How a Nanobody Grips a Carrier Domain, Question by Question

The target is a carrier domain-containing protein from Robinsoniella sp. RHS, and the binder is a nanobody. Everything said here about structure and binding is inferred by computation; none of it has been observed in an experiment. Residues are numbered sequentially along each chain.

Target sequence: MEGVIGMYERKEIYSIIRNILRTLFGDDYTECDFDSIGENDRIDDLFEVNSIMAIQIIVCFENEMEFELEDEDLTQETVTSLKNLAECYYQRKGNKELT
Starting nanobody sequence: QVQLQESGGGLVQAGGSLRLSCAVSGILGSPFNLYWYRQAPGKQRELVAIILYSDGEFYADSAKGRFTISRDNTKNTVYLQMDNLKPEDTAVYYCNAYQNLEAYWGQGTQVTVSS

The predicted pose of the binder on its target:
Amino acid sequence: MEGVIGMYERKEIYSIIRNILRTLFGDDYTECDFDSIGENDRIDDLFEVNSIMAIQIIVCFENEMEFELEDEDLTQETVTSLKNLAECYYQRKGNKELT
Amino acid sequence: QVQLQESGGGLVQAGGSLRLSCAVSGILGSPFNLYWYRQAPGKQRELVAIILYSDGEFYADSAKGRFTISRDNTKNTVYLQMDNLKPEDTAVYYCNAYQNLEAYWGQGTQVTVSS
Repeated sequence: MEGVIGMYERKEIYSIIRNILRTLFGDDYTECDFDSIGENDRIDDLFEVNSIMAIQIIVCFENEMEFELEDEDLTQETVTSLKNLAECYYQRKGNKELT
Repeated sequence: QVQLQESGGGLVQAGGSLRLSCAVSGILGSPFNLYWYRQAPGKQRELVAIILYSDGEFYADSAKGRFTISRDNTKNTVYLQMDNLKPEDTAVYYCNAYQNLEAYWGQGTQVTVSS
């Protein structure tokens, strides 16, 4: 069934985001257990995430997913949690497949 | 195989300008995202500018209106033009890129802004 049209499972997306966070913040947050970050944990509570760091997280995510989000998604709100970023991906990916 | 080499740092008086360069090799002609970080003594590294492979530009609040990031794809070089420099801009500046979630860093270039 071609119903899996390049969409990742949520569990895989969370793993990818955790790896991005480890890559970007691991040197400064050496005691963080990145694998234990929950889907609703606020990323801006765990790490210092200003507006430009939010862009870096999103861009790293786009590269790993090989999928570009929209310009209006390039905000701190998009990366407040693993769940928020994953939902943004699903909404954009699903919209392209419906159109 | 990705290699980054910064240059262009130095000593400058407040209000002056510097242009940093980041020469990139090991990325075979493909577009790439590039990040400028800086680190002052005793402080964490901070991201100051991004240039996307699509040439989109983003800046930290501390850099907006004073710093300009740009790319010359024919030379595989990214620049950071720094104008109206202030003593708080004193730092080692690093360029950084990622390939397969692996970070590549240059060795850094010192920028010192005297008052």

How does the starting design sit? It covers a mostly helical patch of the target. From the binder's framework, R45 forms a salt bridge with target D27, Y37 hydrogen-bonds to Q56, and L47 rests on I52, M53 and Q56. In CDR2, I50 covers I52, I55 and Q56, L52 meets V59, F58 touches I55 and L74, and Y53 hydrogen-bonds to E68. Y35 in CDR1 lies against Q56. In CDR3, Y98 contacts T23 and L24, while L101 nestles among N19, I20 and E64 and its backbone hydrogen-bonds to T23.

Is the mutant with L to F at position 52, Y to F at position 59 and L to Y at position 101 an upgrade over the best design so far for binding? No, it's predicted to be a large downgrade, so the starting design stays. Before the change, L52 meets target V59, Y59 only grazes I52, and L101 fills a spot beside N19, I20 and E64. The model finds no dependable placement for the mutant, so there are no new contacts to read. Added bulk at 52 and 101 may be hard to fit, but the three replacements cannot be separated here.

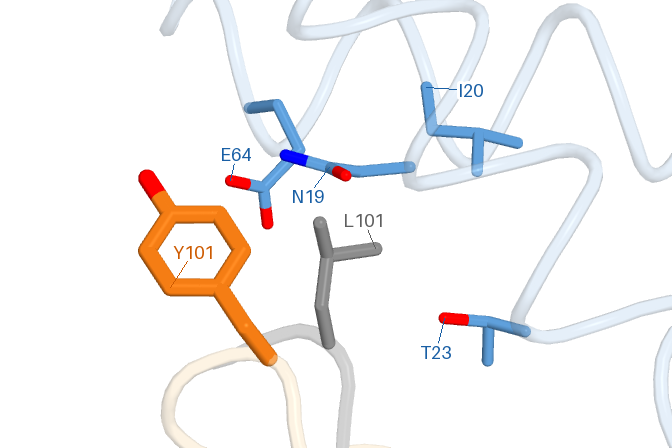
L to Y at position 101, laid onto the earlier design's pose, near target N19, I20, T23 and E64; the old side chain is gray, the new one orange and the target's residues blue. Dashes in these pictures mark polar contacts in a single prediction; only those that persist from model to model count as bonds in the text.

Is the mutant with Y to L at position 35, Y to G at position 53 and L to A at position 101 predicted to bind the target more strongly? No, it appears to bind much more weakly, and the starting design is kept. In that design Y35 covers target Q56, Y53 hydrogen-bonds to E68, and L101 packs beside N19, I20 and E64. Again the model gives no trustworthy placement. All three replacements remove side-chain bulk, and two remove a tyrosine hydroxyl, which plausibly leaves less to hold on with; which one matters most is unknown.

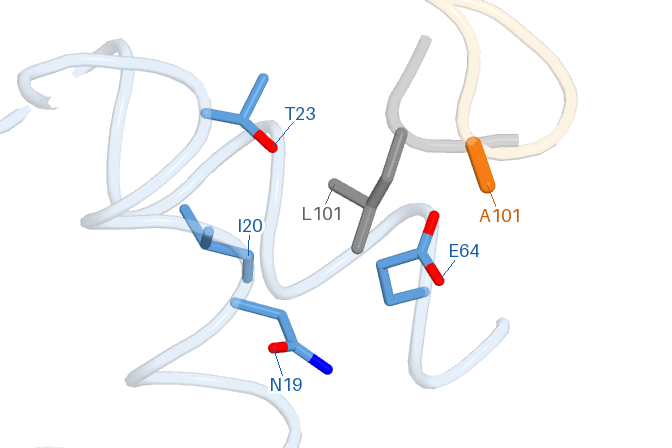
L to A at position 101, laid onto the earlier design's pose, near target N19, I20, T23 and E64.

Relative to the best design so far, is the mutant with F to H at position 58 a tighter or a looser binder of the target? Tighter, by prediction, and it becomes the new best. This CDR2 residue touches target I55 and L74 as phenylalanine; as histidine it keeps I55 and gives up L74. The contacts alone don't explain the gain. They show only that a smaller, more polar ring can still cover I55.

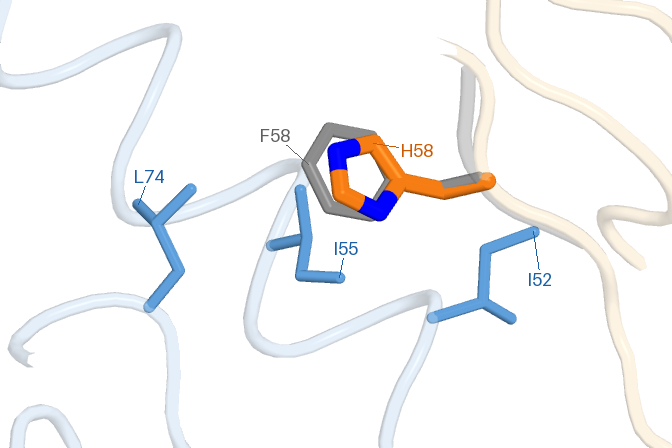
F to H at position 58, near target I52, I55 and L74.

Answer with up, down, or flat: how does A to Q at position 103 affect binding? Up, according to the prediction, and this mutant is carried forward with H58 in place. A103, in CDR3, has no steady partner on the target. Q103 lies against T23, and its side chain hydrogen-bonds to T23's backbone. Nearby, the binder's Y98 leaves L24 and takes up C60 and E64, with a hydrogen bond to E64. A longer, polar side chain probably helps by reaching a partner that alanine cannot.

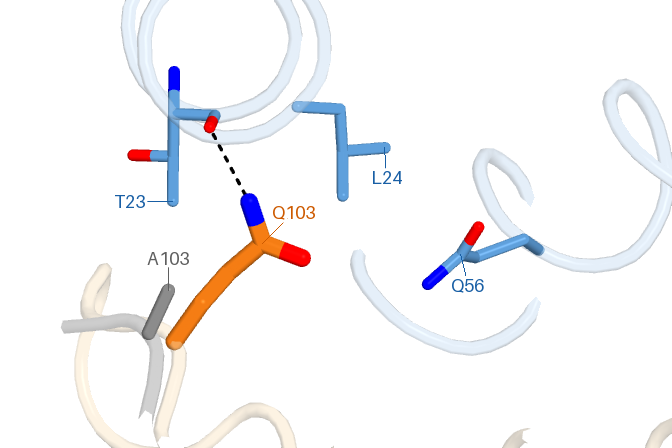
A to Q at position 103, near target T23, L24 and Q56.

Quick question: does G to R at position 56 make the binder bind the target better? No, it is predicted to bind worse, and the best design so far is unchanged. G56, in CDR2, has no steady contact; R56 forms a salt bridge with target D71. Yet elsewhere Q44 loses D28, I50 loses I55, and Y53 loses its hydrogen bond to E68. The new charge pairing seemingly doesn't repay those losses.

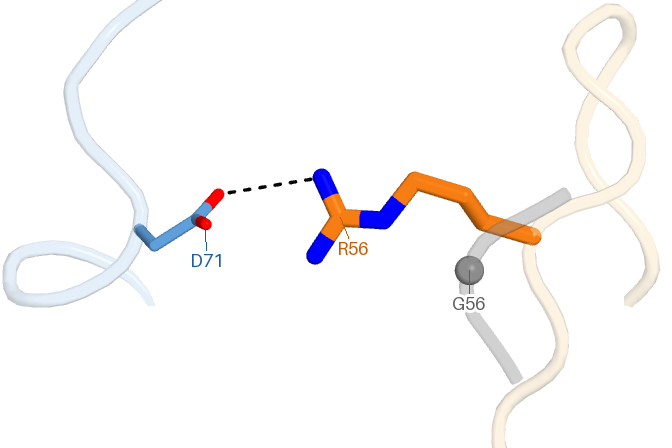
G to R at position 56, near target D71.

Is I to L at position 50 an upgrade over the best design so far? No, it's a predicted downgrade and is not carried forward. I50 sits in CDR2 against target I52, I55 and Q56. L50 keeps I52 and Q56 but loses I55, and Y98 gives up its contacts with E64 for L24. Both side chains are greasy and equal in size, so the difference probably lies in shape: isoleucine seems to fit this patch better.

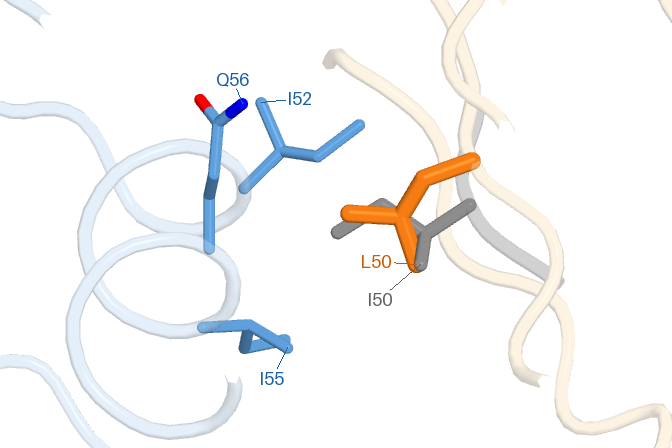
I to L at position 50, near target I52, I55 and Q56.

Is the mutant with Q to D at position 103 predicted to bind the target more strongly? No, it appears to bind much more weakly, so Q103 remains. D103 still touches target T23 but no longer hydrogen-bonds to its backbone. Y98 also loses its hydrogen bond to E64, and L101 loses I20. Aspartate is shorter than glutamine and negatively charged, a likely handicap in a region that includes the acidic E64.

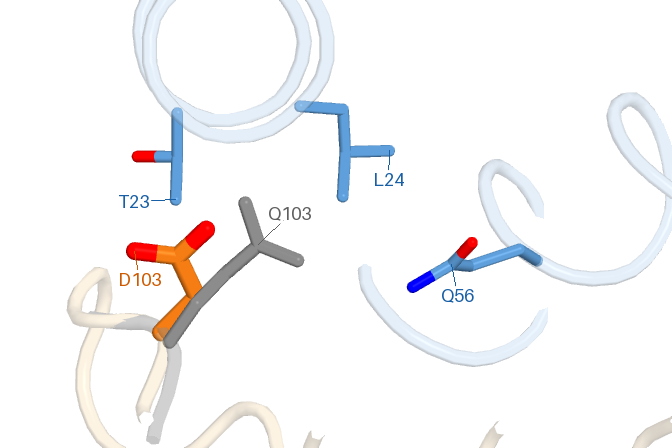
Q to D at position 103, near target T23, L24 and Q56.

Relative to the best design so far, is the mutant with G to S at position 29 a tighter or a looser binder? Neither; its predicted affinity is about the same, and the best design stays. Position 29 is in CDR1 and has no steady contact with the target as glycine or as serine. The one noted change is that Y98 gains L24. A small replacement away from the target would be expected to matter little.

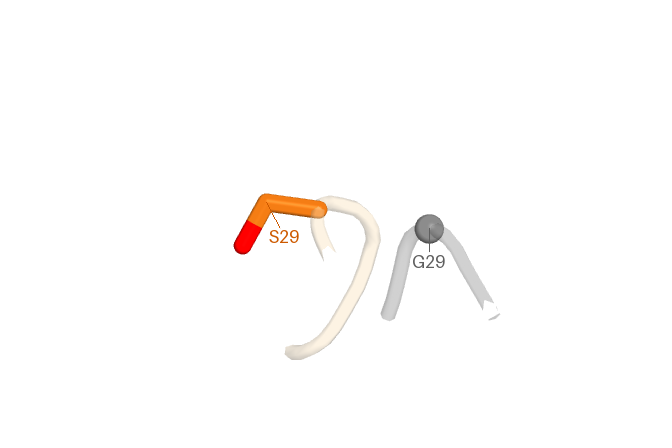
G to S at position 29, with no target residue close enough to be drawn.

Answer with up, down, or flat: how does the mutant with Y to Q at position 35, N to D at position 96 and L to V at position 101 affect binding? Down, the prediction says, and none of the three is kept. Y35 covers target Q56 and V59; Q35 has only a hydrogen bond to Q56. Position 96 grazes Q56 either way. V101 keeps N19, E64 and its backbone hydrogen bonds to T23 and E64, but loses I20. Less greasy contact is a plausible cause, though this mutant can't divide the blame.

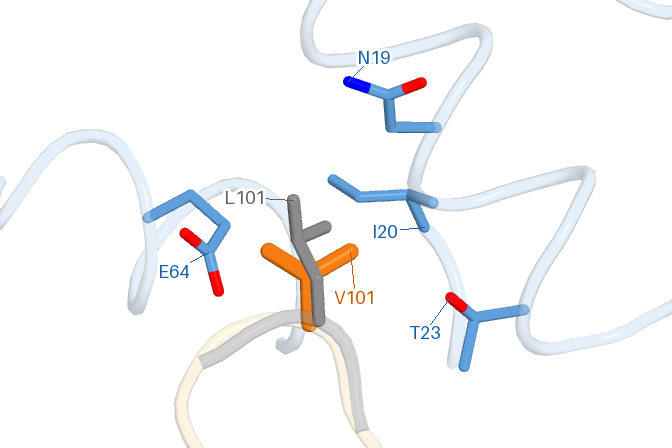
L to V at position 101, near target N19, I20, T23 and E64.

Quick question: does N to D at position 100 make the binder bind the target better? No, predicted binding stays about the same, and N100 is retained. This CDR3 residue only brushes target E64, before and after, while Q44 loses its contact with D28. An acid facing an acid could be unfavorable, but with so light a touch the effect is apparently small.

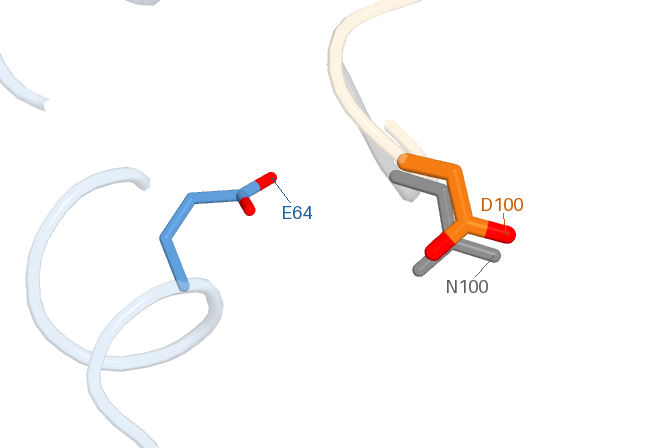
N to D at position 100, near target E64.

Is Y to K at position 98 an upgrade over the best design so far? No, it's predicted to be a large downgrade, and Y98 stays. In CDR3, Y98 lies against target T23, C60 and E64 and hydrogen-bonds to E64. K98 touches only L24, and the whole binder settles differently: Q44 loses D28, I50 loses I55, and L101 loses N19. Lysine's positive charge could in principle suit E64, but no such pairing forms, and the aromatic ring's broad contact is gone.

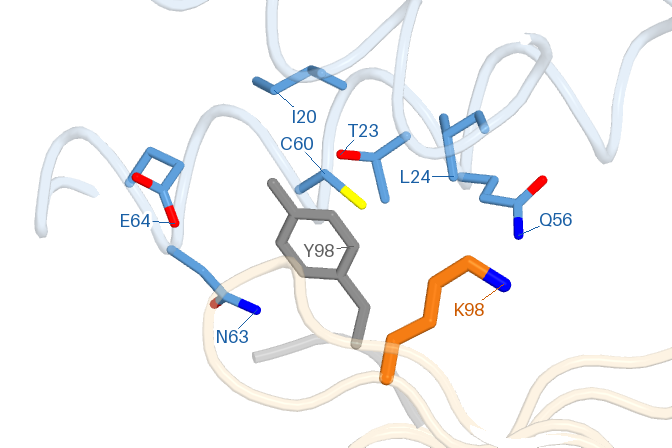
Y to K at position 98, near target I20, T23, L24, Q56, C60, N63 and E64.

Is the mutant with Y to E at position 98 predicted to bind the target more strongly? No, it appears to bind more weakly, so the best design so far holds. E98 loses the tyrosine's contacts and puts a negative charge close to target E64, also negative. Repulsion between the two is a likely cost. R45 gains a salt bridge with D28, but Y53's hydrogen bond to E68 and L101's backbone hydrogen bond to T23 disappear.

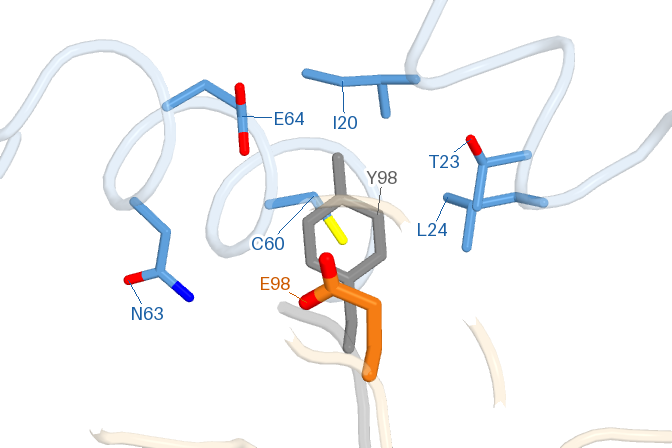
Y to E at position 98, near target I20, T23, L24, C60, N63 and E64.

Relative to the best design so far, is the mutant with L to V at position 101, now on its own, a tighter or a looser binder? Looser, by prediction, and L101 stays. V101 keeps target N19 and E64 and both backbone hydrogen bonds, but misses I20. Y98 also lets go of E64 and moves onto L24. Valine is shorter than leucine, which may be why I20 is out of reach. This replacement is unfavorable by itself, so it may account for some of the earlier triple mutant's loss.

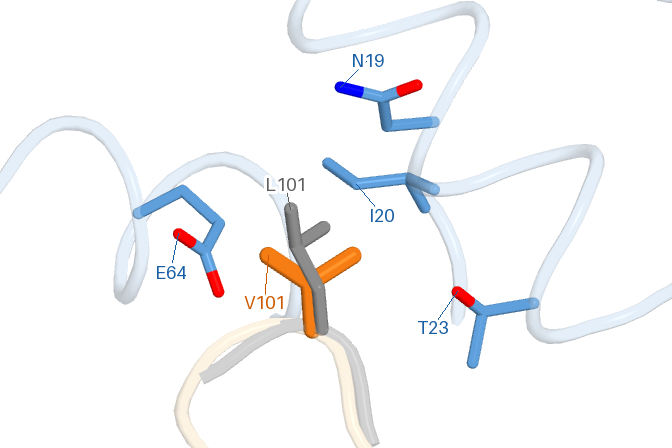
L to V at position 101 as a single replacement, near target N19, I20, T23 and E64.

Answer with up, down, or flat: how does the mutant with Y to K at position 53, Y to I at position 59 and Y to S at position 98 affect binding? Down, and by a large predicted margin; nothing is carried forward. Y53 touches and hydrogen-bonds to target E68, whereas K53 only skims it. Position 59 grazes I52 in both versions. S98 reaches nothing steadily, and L101's backbone loses T23. Small serine cannot replace tyrosine's broad contact, a likely part of the loss, though the three changes came together.

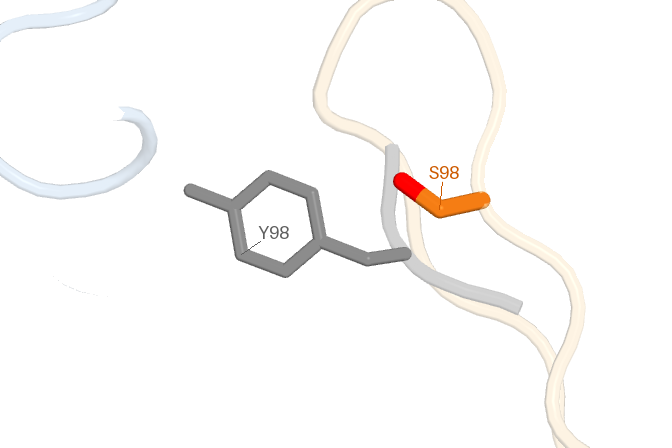
Y to S at position 98, with the old binder laid onto the new pose and no target residue close enough to be drawn.

Quick question: does E to A at position 102 make the binder bind the target better? No, predicted binding stays about the same, and E102 is kept. This CDR3 side chain only grazes target T23, as does the alanine. Q44 loses D28 elsewhere. Since glutamate has no firm partner here, removing its charge and length plausibly costs little.

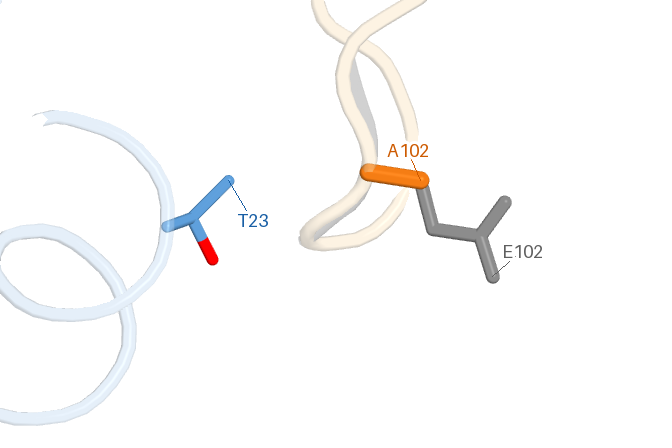
E to A at position 102, near target T23.

Is L to Y at position 52 an upgrade over the best design so far? No, it's a large predicted downgrade, and L52 remains. L52 sits in CDR2 against target V59. With tyrosine there, the model cannot settle on a reliable placement, so the new contacts are unknown. A bulky aromatic ring is probably too large for this spot, which agrees with the failed mutant that carried F52 among other changes.

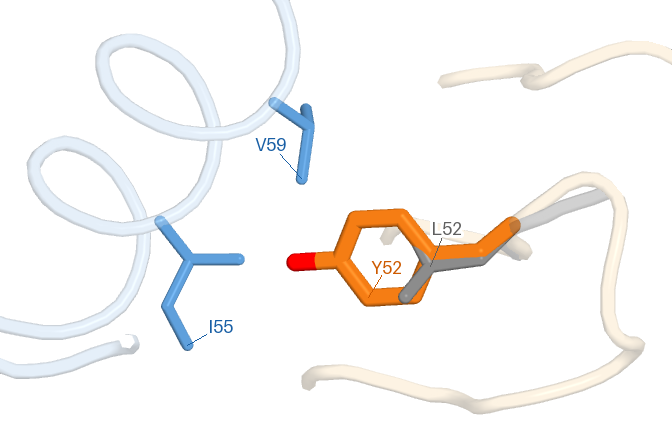
L to Y at position 52, laid onto the earlier design's pose, near target I55 and V59.

Is the mutant with N to Q at position 33, Y to K at position 53 and G to R at position 56 predicted to bind the target more strongly? No, it appears comparable, so the best design so far stands. Q33 lies on target V59, which N33 only grazes. K53 loses Y53's contacts with E68 and just brushes N63. R56 forms a salt bridge with D71, and N96 gains a hydrogen bond to Q56. Gains and losses may offset one another, but the individual effects can't be told apart.

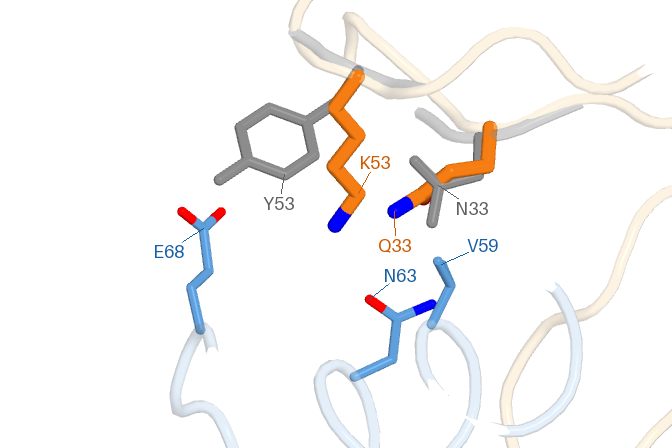
N to Q at position 33 and Y to K at position 53, near target V59, N63 and E68.

Relative to the best design so far, is the mutant with Y to F at position 35, Y to K at position 53 and L to S at position 101 a tighter or a looser binder? Tighter, by prediction, and all three replacements are carried forward. F35 keeps target Q56 and V59. K53 now forms a salt bridge with E68. S101 gives up L101's greasy contacts for hydrogen bonds to N19 and E64, and its backbone still bonds to E64. Y98 gains N63, though Q103 loses its hydrogen bond to T23's backbone. The new polar and charged pairings may explain the gain, but no single replacement can claim it.

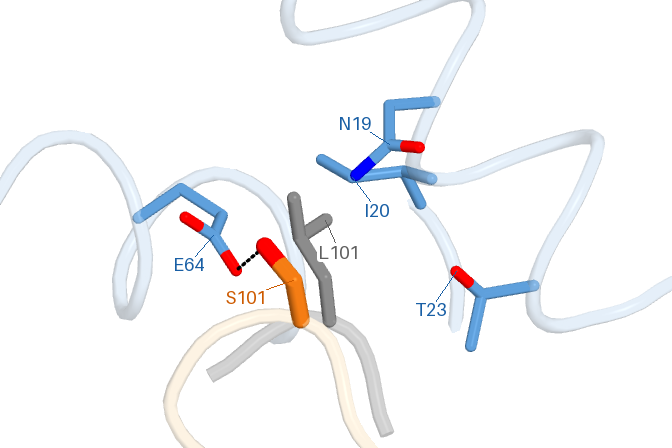
L to S at position 101, near target N19, I20, T23 and E64.

Answer with up, down, or flat: how does L to A at position 52 affect binding? Flat, in the prediction, so L52 is kept. A52 only grazes target V59, which L52 covers. Meanwhile N33 hydrogen-bonds to V59's backbone, F35 gains C60 and A60 gains I52, while Y98 and N100 lose N63. The contacts gained elsewhere may make up for the smaller side chain.

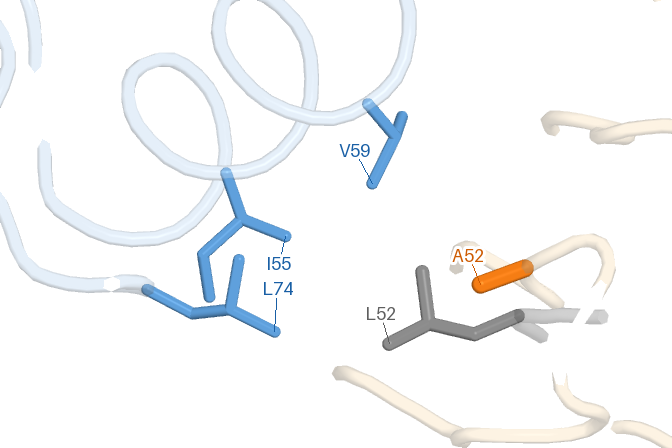
L to A at position 52, near target I55, V59 and L74.

The overall best is therefore the mutant with F35, K53 and S101, built on the earlier H58 and Q103. It is predicted to bind far better than the starting design.

Final nanobody sequence: QVQLQESGGGLVQAGGSLRLSCAVSGILGSPFNLFWYRQAPGKQRELVAIILKSDGEHYADSAKGRFTISRDNTKNTVYLQMDNLKPEDTAVYYCNAYQNSEQYWGQGTQVTVSS

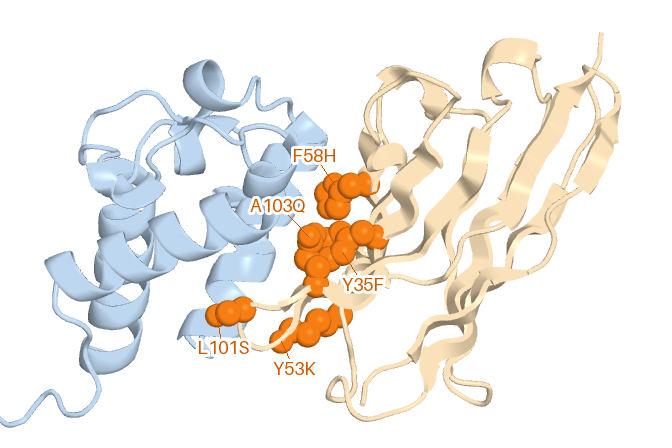
The whole final complex, with the target pale blue, the binder pale orange and the side chains that differ from the start shown as orange spheres.

What does this target want from a binder? The predictions favor a greasy center with polar and charged partners around it. At position 50, isoleucine is preferred over leucine against I52, I55 and Q56. At 52, leucine works and alanine is tolerated, but large aromatic rings are best avoided. At 98, keep tyrosine: it combines broad contact with a hydrogen bond to E64, and lysine, glutamate and, in a combined mutant, serine all fare worse.

At 103, glutamine is favored over alanine, and aspartate should be avoided. At 58, histidine is favored over phenylalanine, for reasons the contacts leave open. At 101, valine is worse than leucine; serine appears in the best design, but only alongside F35 and K53, so its own value is unproven. Lysine at 53 looks useful when it pairs with E68, yet it did not make that salt bridge in other combinations. At 35, an aromatic ring that covers Q56 and V59 is a reasonable choice, though every test there was a combined one.

Finally, a new contact is no guarantee of a gain: arginine at 56 reaches D71, yet alone it is predicted to weaken binding. Positions 29, 100 and 102 seem to matter little for the replacements tried. Near E64, the predictions favor side chains that can hydrogen-bond to it and warn against placing a negative charge firmly beside it.